Mutating a minibinder against azurin

The target is azurin, from Pseudomonadota.

Target sequence: MFNQQRKSIQRIIASSLLSGAITLLPQFALAADGCDIVIEATDAMTFSSKEIAVKKSCKAFNITLKHVGKLGKNIMGHNLVIAKEADQKAVLEDGSKAGTANEYLKPNDTRVVAYTKLIGGGEQAATQLTLAKLDTKANYVFFCSFPGHAFMMKGVVKFI

Starting binder sequence: NELRAIRALERKMRRAFREARREIRENERESRRLDRAGSTREERRRRQHKREAQKYDFRQGQRFYRPLLRIAQ

Predicted starting complex, target first:
């Protein structure tokens, strides 16, 4: 009576272990090799890089912005905005007019090909650059649109 | 903590505006030198767009921060 229950329990445990391996397979998160970057932004008005190198094989390129400072969004807010170099001034002008309520970007600005929300110290945000939407003949730049930040917080997008 | 953060902001912003002024002047001088050396029309336009964006952004930064930091000029 006592020994027969122990044998039955051992069979059930062995079957359960085989089932557990299947639940790990669906984690095909798009951790694409070399199709992502982390950019840090600081209280000193800097990006951690002056270049974003995008492989042409990436259909989508993931960008994470981390604000590693302590200052709040209203004083030292950062976003990361991507547009053509020729459009940067107009994006900045319309962003300034859009003001704090629109996080310094014109709503639905078609010149902006990717952007993050505005963040403060200790926060992060993400965006995705979709390569099919780009003009491959154009020069693309990234910058922060917070007033007065783009002269320090700027860089180039390179397709490699 | 808050007072220290405000003082740190003031130092960082003053440094940033000095850097910006220097970069703007350097780009203006470099652009004039390249124009004299024979730039294409497209190269001149591209440099002009960059300078105009920098000057606009510098002015907006001064306008935004001046009331908070008492930055002269």
């Amino acid at each position: 009576m006592f020994n027969q229950q122990r044998k039955s329990i051992q069979r059930i445990i062995a079957s359960s272990l085989l089932s557990g391996a299947i639940t790990l397979l669906p984690q095909f998160a798009l951790a694409a090799d070399g199709c992502d970057i982390v950019i840090e932004a600081t209280d000193a008005m800097t990006f951690s890089s002056k270049e974003i190198a995008v492989k042409k094989s990436c259909k989508a390129f993931n960008i994470t912005l981390k604000h590693v400072g302590k200052l709040g969004k209203n004083i030292m807010g950062h976003n990361l905005v991507i547009a053509k170099e020729a459009d940067q001034k107009a994006v900045l002008e319309d962003g300034s007019k859009a003001g704090t309520a629109n996080e310094y970007l014109k709503p639905n600005d078609t010149r902006v090909v990717a952007y993050t929300k505005l963040i403060g110290g200790g926060e992060q945000a993400a965006t995705q650059l979709t390569l099919a939407k780009l003009d491959t003949k154009a020069n693309y730049v990234f910058f922060c649109s917070f007033p007065g930040h783009a002269f320090m917080m700027k860089g180039v997008v390179k397709f490699i | 903590n808050e007072l220290r953060a405000i003082r740190a902001l003031e130092r960082k912003m003053r440094r940033a505006f000095r850097e910006a002024r220097r970069e703007i002047r350097e780009n203006e001088r470099e652009s004039r030198r390249l124009d004299r050396a024979g730039s294409t029309r497209e190269e001149r336009r591209r440099r002009q767009h960059k300078r105009e964006a920098q000057k606009y952004d510098f002015r907006q930064g001064q306008r935004f921060y001046r009331p908070l930091l008492r930055i002269a000029q």

Every structure and every effect on binding described here is a computational prediction, not a measurement.

The first mutant carries p.Ala53Leu, in the binder's second helix, and predicted affinity increases. Alanine touches only azurin's Lys89, while leucine reaches Gln88 on the same target helix as well. Both have polar tips on hydrocarbon stems, and leucine probably helps by covering more of those stems. Elsewhere, binder Asp57 gains contact with target Phe151, though binder Gln60 loses a hydrogen bond to target Ser96. This mutant becomes the running best.

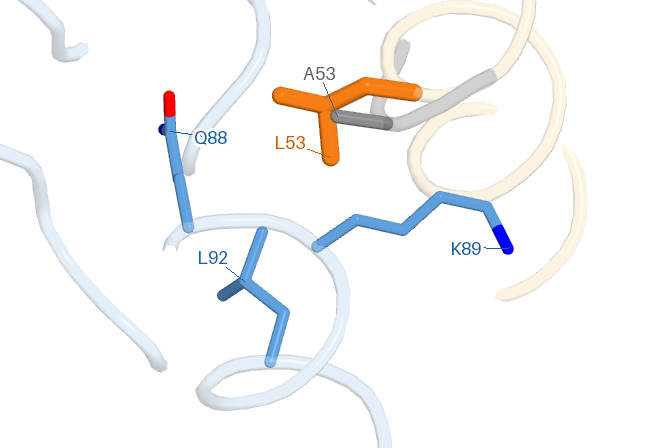
The p.Ala53Leu site beside azurin's Gln88, Lys89 and Leu92, with the old side chain in gray, the new one in orange and target residues in blue. Each close-up shows one of several predicted models, with close polar atoms joined by dashes; the discussion ignores those that don't recur across predictions.

One turn along the helix, p.Asp57Asn gives a better predicted binder. Aspartate hydrogen-bonds to the backbone of azurin's loop at Gly148, Ala150 and Phe151. Asparagine gives up those bonds but still rests against Ala150 and Phe151. The binder also shifts, bringing its Glu2, Leu9 and Lys12 against target Leu71, Ala44 and Met152, respectively. Burying a charge is costly, so a neutral amide may suit this rather oily loop better, though the new contacts could also contribute. The mutation is kept.

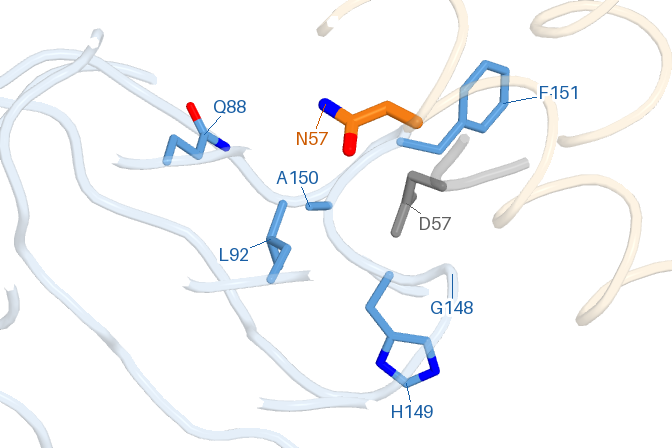
The p.Asp57Asn site with azurin's Gln88, Leu92 and Gly148 through Phe151.

With p.Lys50Arg, also in the second helix, predicted affinity is about the same. Lysine only grazes azurin's Glu85, whereas arginine forms a salt bridge with it. Surface salt bridges often repay little more than the cost of pulling water away from both charges, which may be the case here. The running best keeps its lysine.

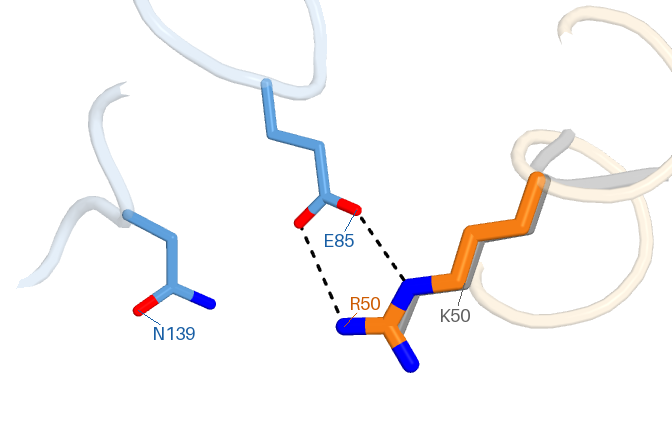
The p.Lys50Arg site with azurin's Glu85 and Asn139.

The next mutant combines p.Ala16Asp, p.Phe17Leu and p.Lys50Glu, and it is predicted to bind far more weakly. In the binder's first helix, Asp16 and Leu17 still touch azurin's Phe151, and Asp16 also reaches target Met152. However, binder Asn57 and Phe58 lose Phe151, and binder Phe64 loses target Phe146. The new Glu50 also puts a negative charge near target Glu85. Repulsion and disturbed packing are both plausible causes, but the mutations cannot be judged separately. None is kept.

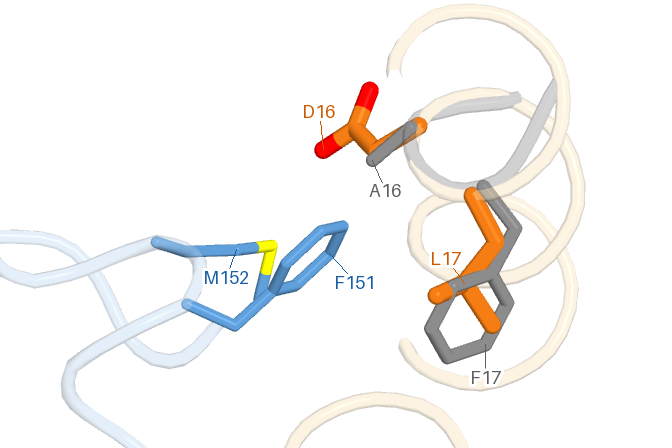
The p.Ala16Asp and p.Phe17Leu sites with azurin's Phe151 and Met152.

Together, p.Leu9Ala, p.Phe17Lys and p.Leu53Ile make a much poorer predicted binder. In the running best, Leu9 lies against azurin's Ala44, Phe17 against its Phe151, and Leu53 against its Gln88 and Lys89. The mutant cannot be placed reliably on the target, so its contacts are unknown. Shortening one side chain, swapping a ring for a charge, or moving a branch closer to the backbone could each spoil the fit. The running best stands.

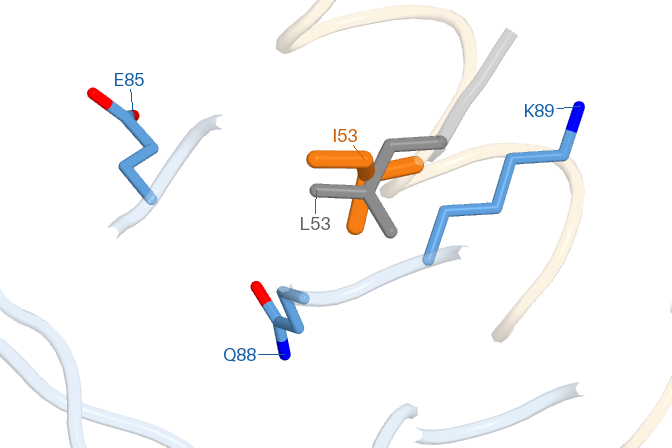
The p.Leu53Ile site with azurin's Glu85, Gln88 and Lys89.

When p.Leu53Trp is made alone, predicted affinity decreases. Tryptophan keeps the contacts with azurin's Gln88 and Lys89 and extends to its Leu92, but binder Tyr56 loses that same leucine. Binder Asn57 gains hydrogen bonds to the target backbone at Ala150 and Phe151 while losing its packing against Ala150. The bulky ring seems to compete with its neighbors for space, so reaching more of the target need not help. Leucine stays.

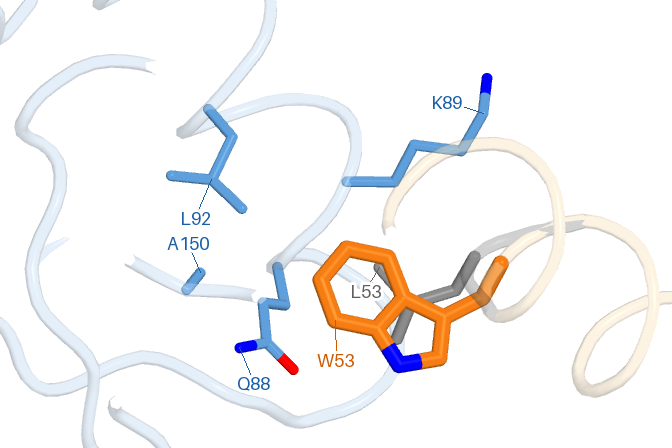
The p.Leu53Trp site with azurin's Gln88, Lys89, Leu92 and Ala150.

In the first helix, p.Met13Asn sharply decreases predicted affinity. Methionine nestles against azurin's Met45 and Met152, whereas asparagine makes no lasting contact with the target. Other contacts go too, including a hydrogen bond from binder His49 to the backbone of target Ala86. A long, flexible, nonpolar side chain can mold itself to two methionines, and asparagine is probably too short and polar to do so. The mutation is dropped.

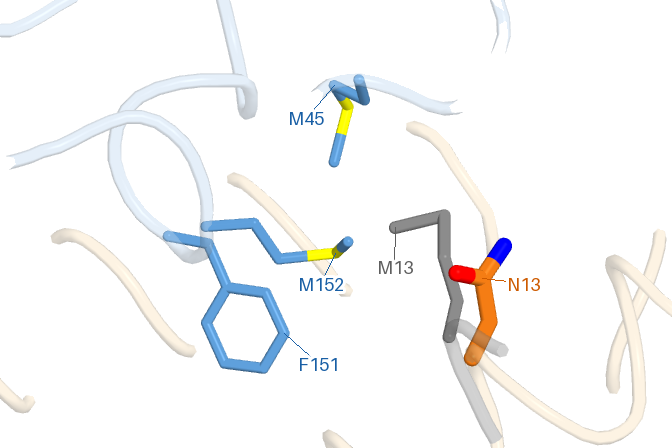
The p.Met13Asn site with azurin's Met45, Phe151 and Met152.

A mutant with p.Phe58Leu, in the second helix, is predicted to bind more weakly. Both side chains touch azurin's Phe151 and nothing changes elsewhere, so the contacts do not explain the result. One possibility is that a broad aromatic ring meets the target's ring more fully than leucine can. The running best retains Phe58.

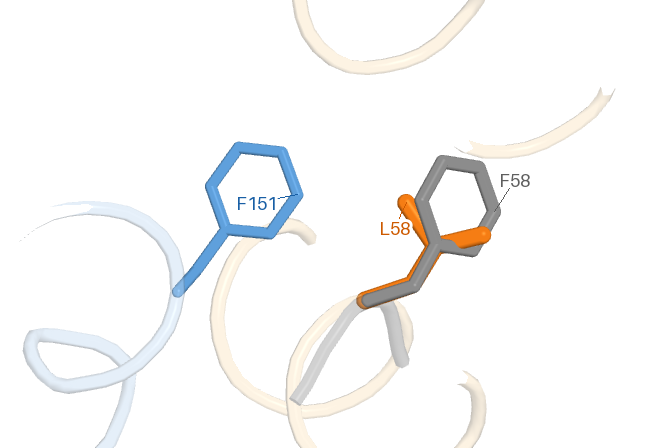
The p.Phe58Leu site with azurin's Phe151.

Back in the first helix, p.Lys12Tyr leaves predicted affinity essentially unchanged. Lysine lies against azurin's Met152, while tyrosine meets its Asp43 and Ala44 as the binder repositions. Binder Glu23 and Ile24 gain target Phe151, but binder Met13 loses target Met152 and binder Glu2 loses target Leu71. The gains and losses appear to cancel, and the mutation is not carried forward.

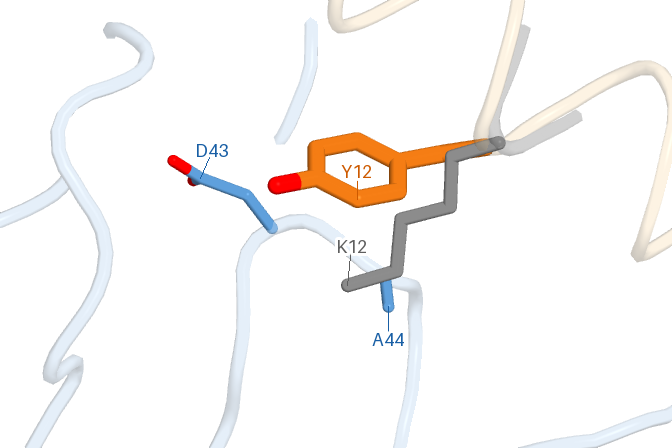
The p.Lys12Tyr site with azurin's Asp43 and Ala44, with the old binder superimposed on the new pose.

The second-helix mutation p.Tyr56Ala produces a far poorer predicted binder. Tyrosine spreads across Lys89, Leu92 and Glu93 on azurin's helix, and alanine holds on to none of them. The binder shifts, losing contacts made by its Glu2, Leu9 and Lys12. New ones, including a hydrogen bond from binder Gln60 to target Ser96, apparently cannot replace the broad surface that the ring provides. Tyrosine remains in the running best.

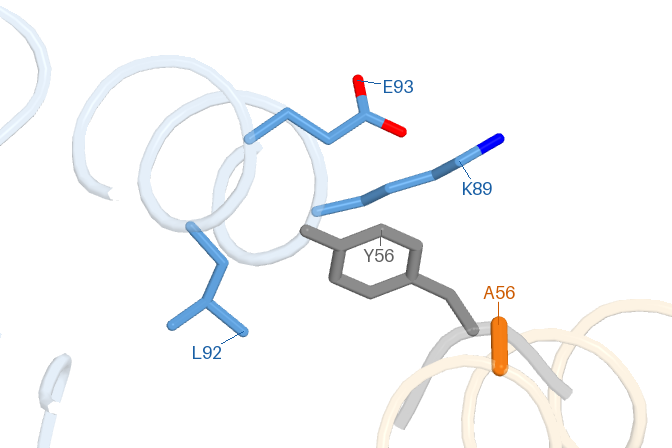
The p.Tyr56Ala site with azurin's Lys89, Leu92 and Glu93.

With p.Phe17Tyr, which adds a hydroxyl to a ring in the first helix, the design is predicted to bind much more weakly. The ring still touches azurin's Phe151, and binder Leu9 gains target Met76. But binder Lys12 and Met13 both lose target Met152, and binder His49 loses its hydrogen bond to target Ala86. The hydroxyl may be hard to accommodate in nonpolar surroundings, nudging other residues out of place. The mutant is set aside.

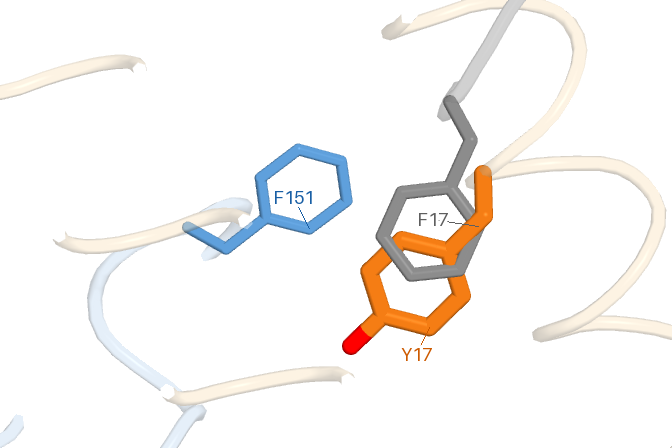
The p.Phe17Tyr site with azurin's Phe151.

Near the start of the first helix, p.Ala5Ile increases predicted affinity. Alanine has no consistent contact with azurin, while isoleucine reaches the target's loop residues Asp43 and Leu71. The larger hydrophobic side chain probably fills unused space, particularly beside the leucine, and no contact is lost elsewhere. This mutant is the new running best.

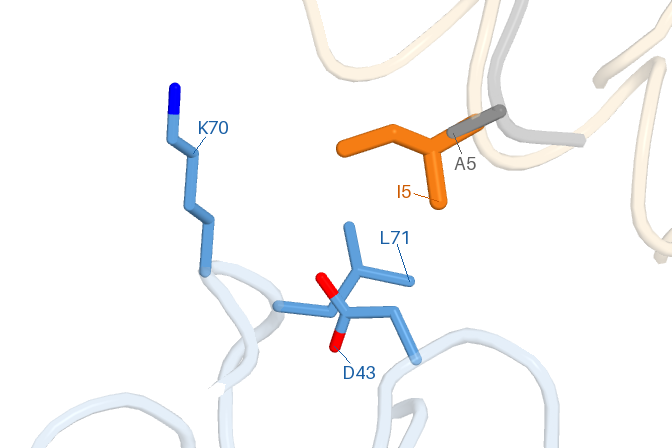
The p.Ala5Ile site with azurin's Asp43, Lys70 and Leu71.

A mutant combining p.Ala16Glu, p.Lys50Arg and p.Pro67Val is predicted to bind more tightly. Binder Glu16 touches azurin's Met152 as well as the Phe151 that alanine reaches. Binder Lys50 by now forms a salt bridge with target Glu85, and arginine keeps it and adds packing, although binder Arg46 loses its own bridge there. Neither proline nor valine at binder position 67 steadily touches azurin, but removing a proline may regularize the second helix, and nearby binder Ile71 now meets target Ile75. No single mutation can take the credit, and all three enter the running best.

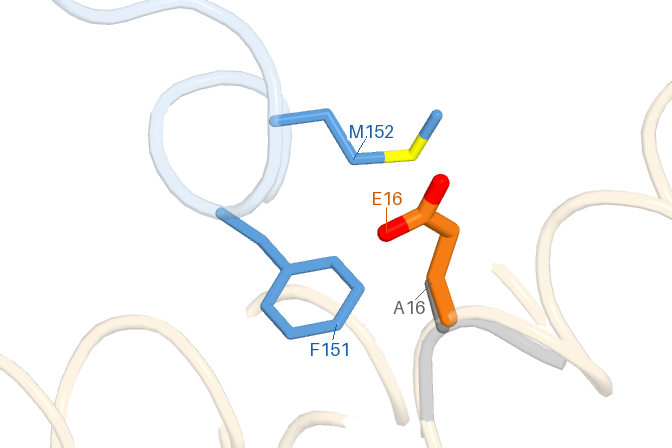
The p.Ala16Glu site with azurin's Phe151 and Met152.

When p.Phe17Tyr, p.His49Val and p.Tyr56Thr are introduced together, predicted affinity decreases steeply. Binder His49 hydrogen-bonds to azurin's backbone at Glu85 and Ala86, whereas valine's side chain cannot and only brushes Ala86. Binder Thr56 keeps target Lys89 but falls short of Leu92 and Glu93. Binder Tyr17 still meets target Phe151, yet binder Phe58 loses that ring and binder Met13 loses target Met152. Any of these losses could matter, and the combination is discarded.

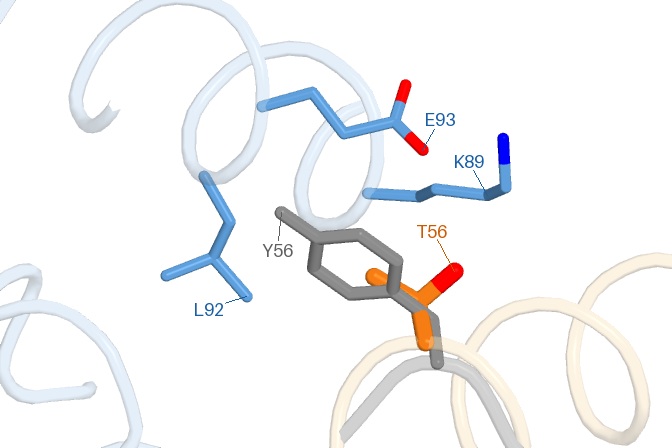
The p.Tyr56Thr site with azurin's Lys89, Leu92 and Glu93.

In the second helix, p.Gln60Gly makes no clear difference to predicted affinity. Glutamine and glycine alike only skim azurin's Gly148, which suggests that this side chain contributes little. Binder Asn57 loses contact with target Phe151 at no evident cost. The running best keeps glutamine.

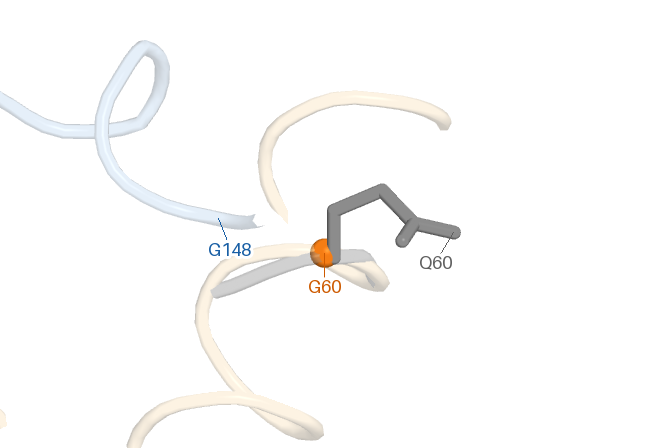
The p.Gln60Gly site with azurin's Gly148.

Made alone on the current running best, p.Phe17Tyr gives a poorer predicted binder, though the drop is smaller than in the earlier single mutant. Once more the ring stays against azurin's Phe151 while binder Met13 loses target Met152. That loss accompanies every mutant with this tyrosine, suggesting that the hydroxyl disturbs neighboring packing. Phenylalanine stays.

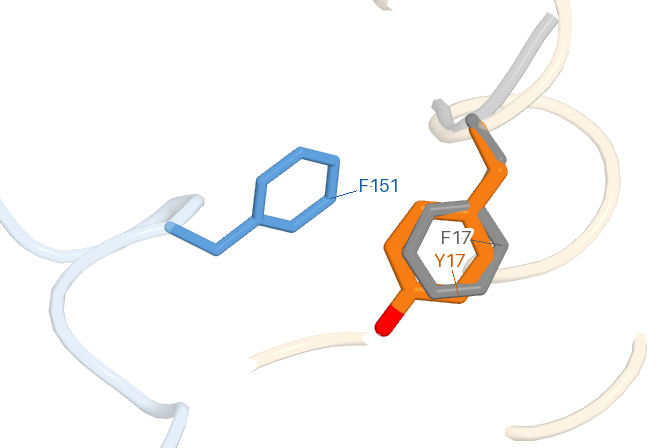
The p.Phe17Tyr site beside azurin's Phe151.

The best design overall carries p.Ala5Ile, p.Ala16Glu, p.Lys50Arg, p.Ala53Leu, p.Asp57Asn and p.Pro67Val. It is predicted to bind far more tightly than the starting design, and its interface is modelled with confidence.

Final binder sequence: NELRIIRALERKMRREFREARREIRENERESRRLDRAGSTREERRRRQHRRELQKYNFRQGQRFYRVLLRIAQ

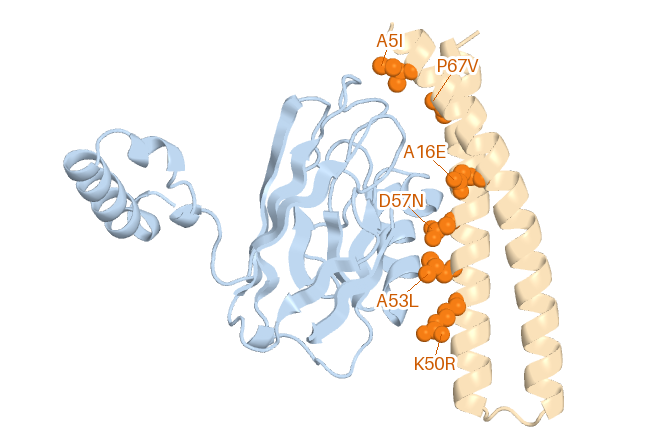
The whole final complex, with azurin in pale blue, the binder in pale orange and the side chains that differ from the start as orange spheres.

The predictions favor a binder that covers azurin's hydrophobic patch around Met45, Phe151 and Met152 with well-fitted, mostly nonpolar side chains. That means a flexible methionine at binder position 13, phenylalanines at 17 and 58, and neutral asparagine in preference to aspartate at 57. Isoleucine at binder position 5 extends the interface at target Asp43 and Leu71. Binder Phe64 also lies against target Met45, Ile75, Met76, Phe146 and His149, although no mutant tests it.

Along azurin's helix from Glu85 to Glu93, the predictions favor a medium-sized leucine at binder position 53 and a broad tyrosine ring at 56. The best design also has His49 bonding to the target backbone, Arg50 opposite target Glu85, and, elsewhere in the binder, Glu16 and Val67. The support for these is less direct, since arginine alone makes little difference and the other positions change only in combinations.

The predictions argue against a short polar residue at binder position 13, a hydroxyl on the ring at 17, tryptophan's bulk at 53, and smaller side chains at 56 or 58. A negative charge facing target Glu85 is probably also worth avoiding. On this surface, extra hydrogen bonds or salt bridges do not by themselves raise predicted affinity, and close nonpolar packing that leaves room for its neighbors appears to count for more.